# Mutating a minibinder against a Pseudomonadaceae zinc-ribbon protein

The target was a zinc-ribbon domain-containing protein from Pseudomonadaceae, or possibly one domain of it.

Target sequence: MALIECHECKREISDQAKVCPGCGAKVRGEPKSYAWLWTILILLAGFVWYSTVTTKEQRQDQMAYELCLQDMKKFPGNPIVAGTCTMLRDKYKAKYHREP

Starting binder: DNHPYSKEQLREIADFASKEAYKMFMQKIEQELKRNGPEVLEELKKQEKQFKQFLRNFREQFEEAEKQGDLKKQLEVIHLFMRHFQRIMNQ

This is the structural model for those sequences.
């Protein structure tokens, strides 16, 4: 067991003490929260990545439906084109819970 | 030009179009058999073989375009398929 000096009150304290009993100063600090900072950075990066990916995907799915509607004008009366547009619409509704 | 459909969307559209085309063709064949009776059965079997070859050709052309990574060509193959199918069904 070794004694160290408190940097605030200069009292001798145990080197295992986290706070000085005389002045309450933090003597043997826990590492400043790199874990807390890393946790926040990971959550922010995940949120930004998730938002970016989902927004692009939703816009791509929206564009696919809109282009299919243009194809319906290009191929009037084609049941395959009409069915394709319905399929894309239904997938959009199932995935995003709203109309394209 | 940026292609408006993704690779996954083009594959999905191609698979859907192929399946629906077969379904619609077989419905047409069934109605013709019901309307005309069994004497046209051999002609309808010949038409079915030709239609299956049409579907195989579409699949091969699309897969070749997919291997090349050419999204514009993949869409062109789908559009040609849709046009040719409509001509077949209007016969």
């Amino acid at each position: 067991m070794a004694l160290i000096e408190c940097h605030e009150c200069k009292r001798e304290i145990s080197d295992q003490a986290k706070v000085c009993p005389g002045c309450g100063a933090k003597v043997r600090g826990e590492p400043k929260s790199y874990a807390w900072l890393w946790t926040i950075l990971i959550l922010l990066a995940g949120f930004v990545w998730y938002s970016t990916v989902t927004t692009k995907e939703q816009r791509q799915d929206q564009m696919a439906y809109e282009l299919c509607l243009q194809d319906m004008k290009k191929f009037p009366g084609n049941p395959i084109v009409a069915g394709t547009c319905t399929m894309l619409r239904d997938k959009y509704k199932a995935k995003y819970h709203r109309e394209p | 030009d940026n292609h408006p459909y993704s690779k996954e969307q083009l594959r999905e559209i191609a698979d859907f179009a192929s399946k629906e085309a077969y379904k619609m063709f077989m419905q047409k064949i069934e109605q013709e058999l019901k309307r005309n009776g069994p004497e046209v059965l051999e002609e309808l079997k010949k038409q079915e073989k030709q239609f299956k070859q049409f579907l195989r050709n579409f699949r091969e052309q699309f897969e070749e375009a997919e291997k090349q990574g050419d999204l514009k060509k993949q869409l062109e193959v789908i559009h040609l398929f849709m046009r040719h199918f409509q001509r077949i069904m209007n016969q």

All structures and binding effects described here were computed rather than measured.

## Round 1: F85L

F85L was inferior to the starting design by the score. Phe85, in the binder's third helix, had rested against the target's Ile80, but with leucine there the model could not place the binder reliably. Leucine is also hydrophobic, so the aromatic ring's size or shape may have mattered. The starting design remained the current lead.

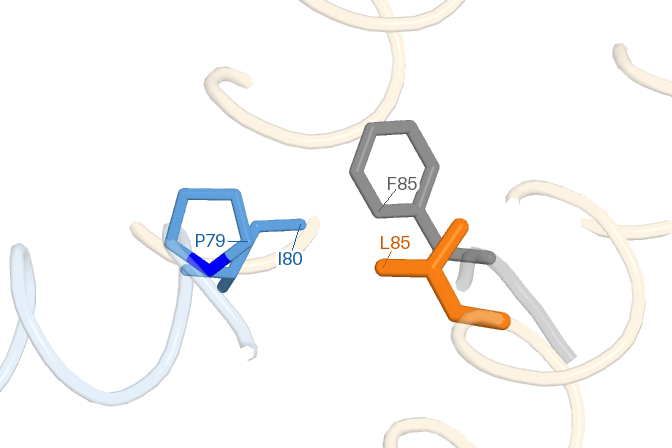
F85L beside target Pro79 and Ile80, with the old side chain gray, the new one orange and target residues blue. Only one of the repeated predictions is pictured each time, with dashes for its possible hydrogen bonds; some don't hold up in repeat predictions, and the text doesn't count them.

## Round 2: A21G

A21G brought a predicted gain and became the current lead. Ala21, in the binder's first helix, only grazed target Ile80, as did the glycine. The binder shifted on the target, however, and its Gln86 formed a hydrogen bond to the backbone of target Pro76. Removing a methyl group may have let it settle differently, though the contacts at position 21 did not explain the gain.

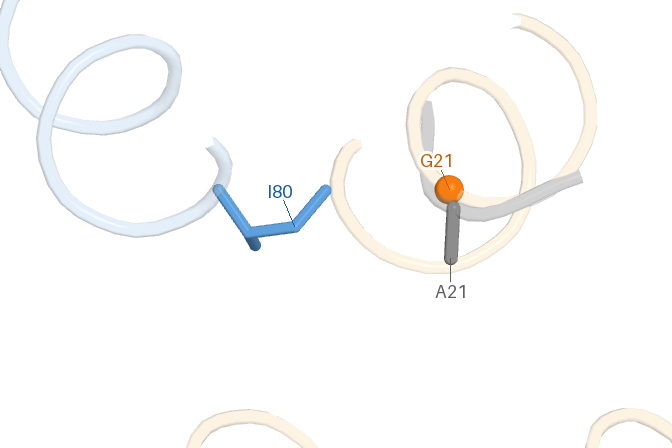
A21G beside target Ile80.

## Round 3: H3M

With H3M, the binder was about as likely to bind as the current lead, by the model. Neither histidine nor methionine held a steady target contact from this spot in the binder's N-terminal loop. Elsewhere, binder Pro4 picked up packing against target Ala64, and binder Phe81 against target Ile80, without a clear benefit. His3 was retained.

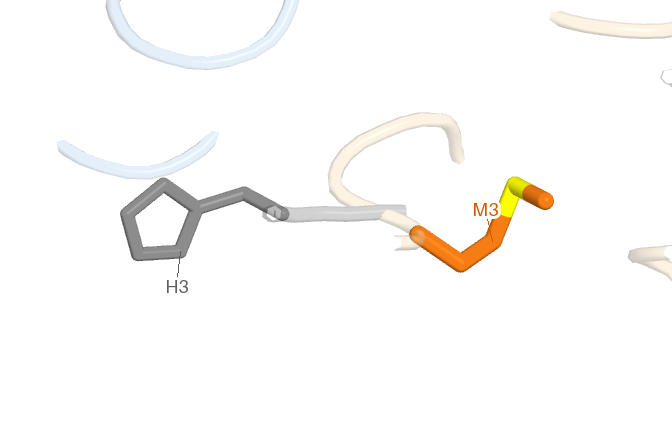
H3M, with the old binder laid onto the new pose and no target residue close enough to draw.

## Round 4: M24S

M24S was expected to reduce affinity and was dropped. From the first helix, Met24 had lain across the target's Pro79 and Ile80, whereas the short, polar serine only brushed Pro79. Binder Pro4 also lost its backbone hydrogen bond to target Gln60. New packing appeared, with binder Glu20 and Phe81 on target Ile80 and binder Met82 on target Phe75, but it apparently could not replace a nonpolar side chain at position 24.

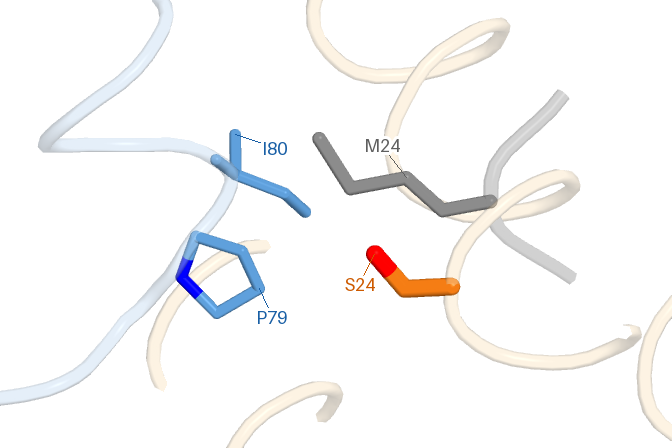
M24S near target Pro79 and Ile80.

## Round 5: M82Y

M82Y produced a large predicted gain and was carried forward. Met82, in the third helix, had packed against target Ile80 and Val81 while its backbone hydrogen-bonded to target Asn78. Tyrosine kept all of this and also reached target Phe75. Its broad ring probably suited the site because it could meet the aromatic Phe75 while still covering the aliphatic side chains nearby.

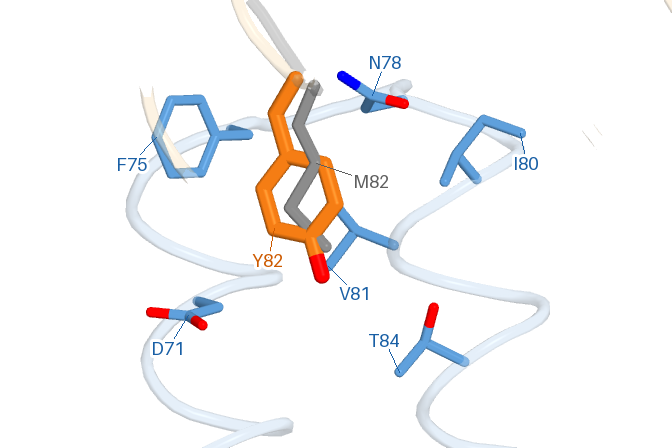
M82Y among target Asp71, Phe75, Asn78, Ile80, Val81 and Thr84.

## Round 6: F85Y

F85Y left predicted affinity essentially unchanged. Tyrosine packed against target Ile80 just as phenylalanine had, and its hydroxyl added no contact. Together with the leucine result, this suggested that the ring was the useful feature at position 85. The current lead kept Phe85.

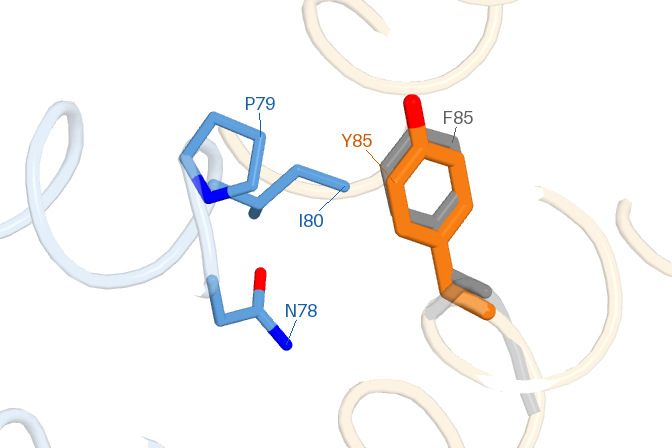
F85Y near target Asn78, Pro79 and Ile80.

## Round 7: M24G

By the model, M24G made the binder far less likely to bind, and it was discarded. Glycine removed the side chain that had covered target Pro79 and Ile80, and no dependable binding arrangement emerged. As with serine, lost hydrophobic contact was a plausible cause. Glycine also tends to destabilize helices, which may have added to the cost here, although it had been accommodated at position 21.

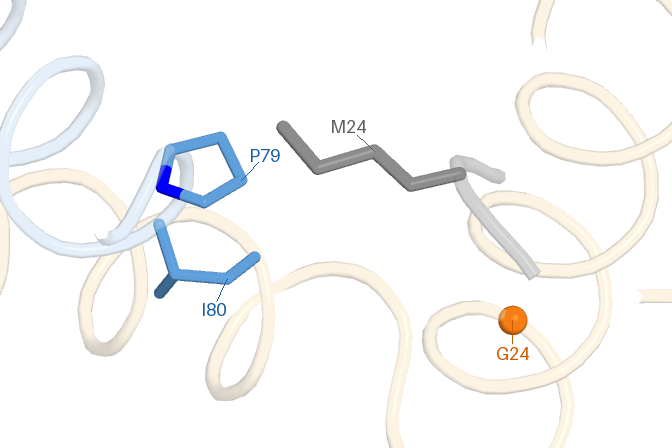
M24G near target Pro79 and Ile80, with the variant laid onto the earlier design's pose.

## Round 8: S6N+Y82L+R83N

S6N+Y82L+R83N was far inferior by the score, and none of these mutations was kept. In the binder's N-terminal loop, Asn6 skimmed target Gln60 as serine had. In the third helix, Asn83 preserved arginine's packing against target Phe75. Leu82 retained the backbone hydrogen bond to target Asn78 and the packing on Ile80 and Val81, but no longer reached Phe75.

Farther away, binder Glu12 stopped packing against target Lys91, and binder His79 against target Asp71. Losing the tyrosine ring was a reasonable suspect given round 5, but the combined result could not be pinned on any one mutation.

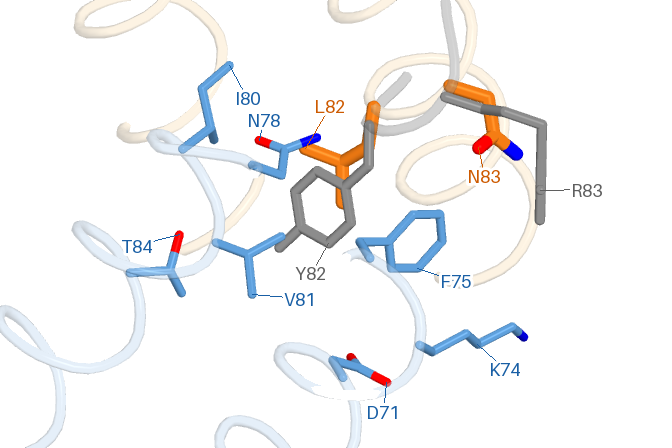
Y82L+R83N with target Asp71, Lys74, Phe75, Asn78, Ile80, Val81 and Thr84.

## Round 9: Y5E+E20N+F85M

A large predicted loss followed Y5E+E20N+F85M, so the current lead stood. The model found no trustworthy placement for this variant. Tyr5, in the binder's N-terminal loop, had packed against target Ala64 and Leu67 and hydrogen-bonded to the backbone of Cys68, a largely nonpolar setting that would seem ill suited to a charged glutamate. F85M removed the ring that lay on target Ile80, while Glu20, in the first helix, had had no steady target contact to lose. Either aromatic replacement could have been costly, but their effects were not separated.

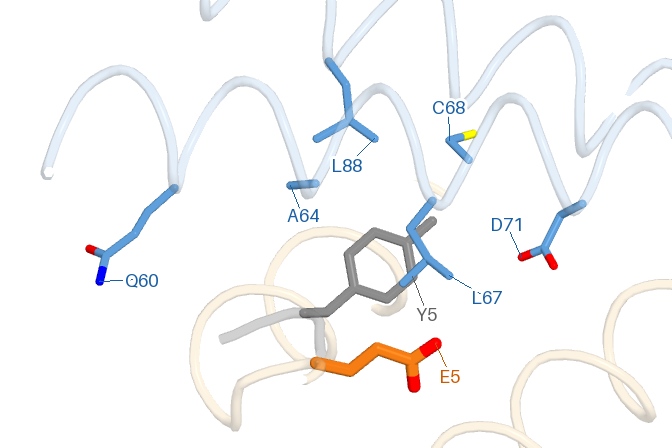
Y5E with target Gln60, Ala64, Leu67, Cys68, Asp71 and Leu88.

## Round 10: R83K

R83K was about level with the current lead by the score and was not adopted. Arg83, in the third helix, had leaned on target Phe75, while lysine kept the positive charge but made only glancing contact. That packing therefore seemed to contribute little.

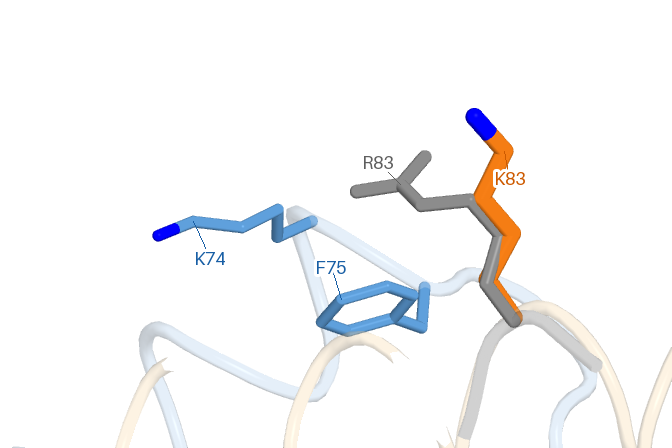
R83K beside target Lys74 and Phe75.

## Round 11: Y82I

Y82I was expected to reduce affinity greatly, and Tyr82 stayed. Isoleucine still packed against target Phe75 and Val81, but the contact with Ile80 and the backbone hydrogen bond to Asn78 were gone. Binder Gln9 also lost its hydrogen bond to target Gln60. Touching Phe75 was evidently not enough. The shorter side chain, branched close to the backbone, probably could not span the patch as tyrosine did.

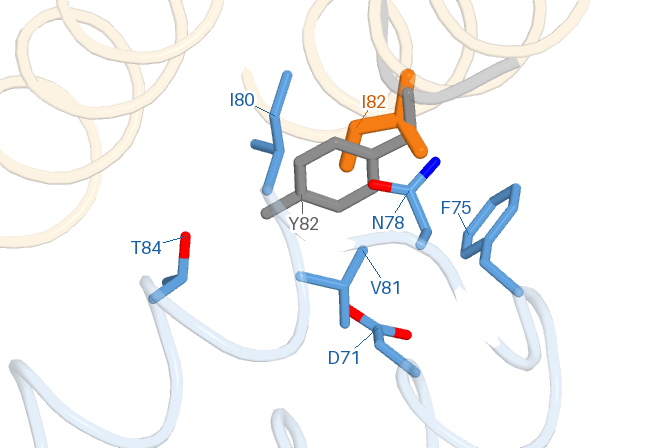
Y82I among target Asp71, Phe75, Asn78, Ile80, Val81 and Thr84.

## Round 12: Q9L

The Q9L variant was less likely to bind, by the model, and was set aside. Gln9, in the first helix, had hydrogen-bonded to target Gln60 and Asp61. Leucine has no polar side-chain group and packed against target Leu88 instead. Binder Pro4 gained contact with target Met63, but binder Tyr5 lost its hydrogen bond to the target's Cys68 backbone. At this end of the interface, the hydrogen bonds appeared to be worth more than the added hydrophobic contact.

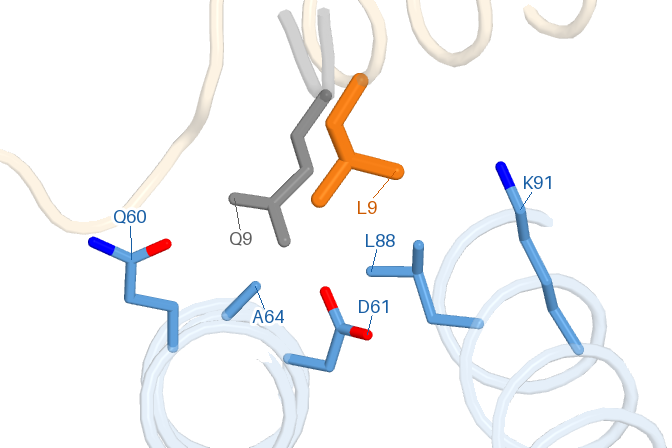
Q9L with target Gln60, Asp61, Ala64, Leu88 and Lys91.

## Round 13: E12D

E12D gave neither a clear predicted gain nor a loss. Glu12, in the first helix, had both packed against target Lys91 and formed a salt bridge with it. The shorter aspartate gave up the packing but kept the salt bridge, suggesting that side-chain length mattered little here. The current lead retained Glu12.

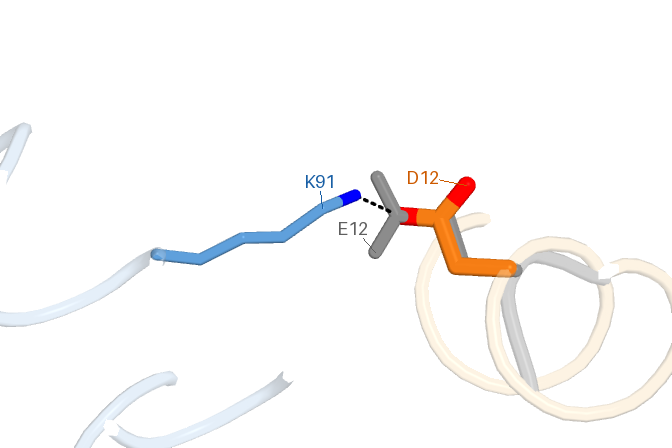
E12D beside target Lys91.

## Round 14: Y82H

Y82H registered as a predicted loss and was not kept. Histidine maintained the packing on target Phe75 and Val81 and the backbone hydrogen bond to Asn78, but missed Ile80. Its smaller, more polar ring seemed only a partial substitute. Of the side chains tried at position 82, only tyrosine had packed on Phe75, Ile80 and Val81 together.

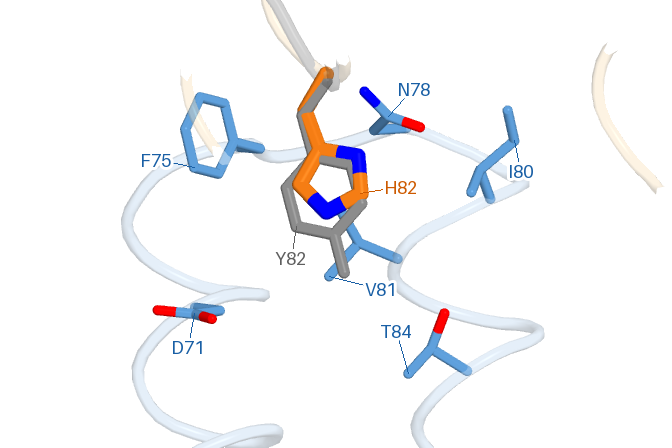
Y82H among target Asp71, Phe75, Asn78, Ile80, Val81 and Thr84.

## Round 15: F16N

F16N was expected to leave affinity about the same and was not carried forward. Phe16, in the first helix, had covered target Gly83, Thr84 and Met87, whereas asparagine made no steady target contact. The contacts did not explain why this cost so little. Because the binder adopted a different pose, the result did not show that the ring was dispensable in the original arrangement.

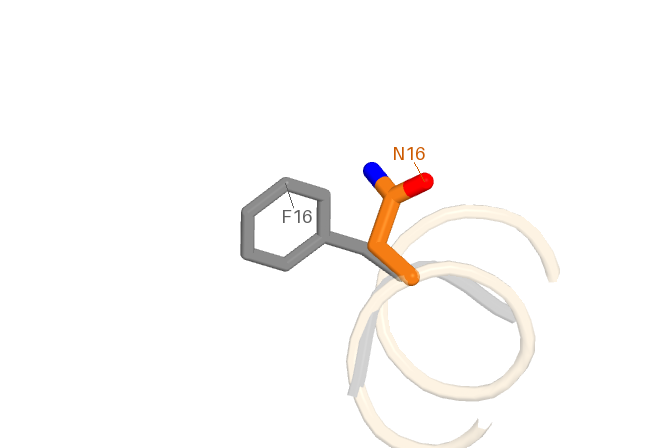
F16N, with the old binder laid onto the new pose and no target residue near enough to show.

## Round 16: D1S+M24L+Q86M

D1S+M24L+Q86M was superior by the score and became the current lead. At the binder's N-terminus, Ser1 only grazed target Met63, as aspartate had. Leu24 kept a nonpolar side chain on target Pro79, though it gave up methionine's contact with Ile80. In the third helix, Gln86 had packed against and hydrogen-bonded to target Asn78. Met86 lost that hydrogen bond but packed against both Asn78 and Pro79. More nonpolar cover for the proline could have helped, but no mutation was tested alone, so the gain belonged to the set.

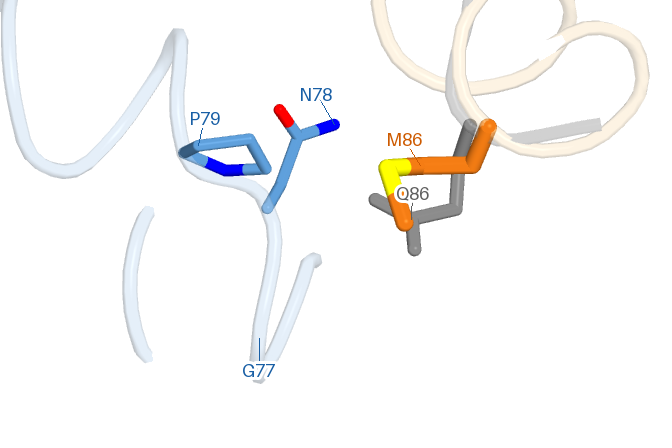
Q86M near target Gly77, Asn78 and Pro79.

## The final design

The best design overall carried D1S+A21G+M24L+Y82's parent mutation M82Y+Q86M. It was far superior to the starting binder by the score, and its interface was predicted with confidence.

Final binder: SNHPYSKEQLREIADFASKEGYKLFMQKIEQELKRNGPEVLEELKKQEKQFKQFLRNFREQFEEAEKQGDLKKQLEVIHLFYRHFMRIMNQ

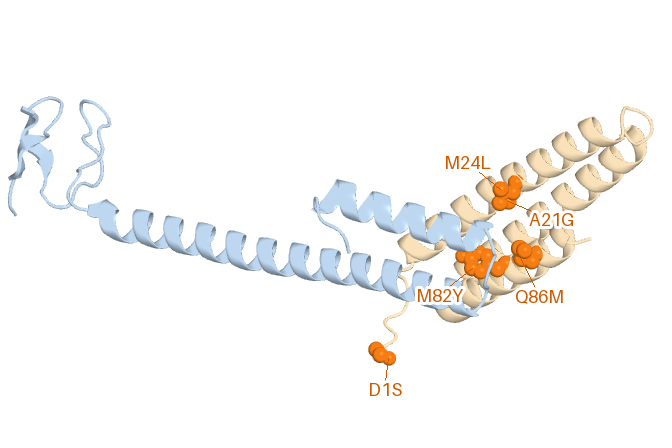
The final complex, with the target pale blue, the binder pale orange and side chains that differ from the start as orange spheres.

## What this target wants from a binder

The predictions favored nonpolar cover over the target's Phe75, Pro79, Ile80 and Val81. Binder position 82 did best with tyrosine, while isoleucine and histidine were disfavored. Position 85 preferred phenylalanine or tyrosine to leucine against Ile80. Position 24 suited methionine or leucine against Pro79, with serine and glycine best avoided. Gly21 was favored over alanine, and Met86 was supported only as part of a combination.

At the other end, the predictions favored keeping binder Gln9 hydrogen-bonded to target Gln60 and Asp61 over replacing it with leucine. Either acidic residue at position 12 could pair with target Lys91. Binder Tyr5 on target Ala64 and Leu67, Ile13 on Thr84, and His79 on Asp71 and Phe75 also formed part of the final interface, though none was mutated alone. The need for binder Phe16 remained unresolved, while the substitutions tried singly at positions 3 and 83 made little predicted difference.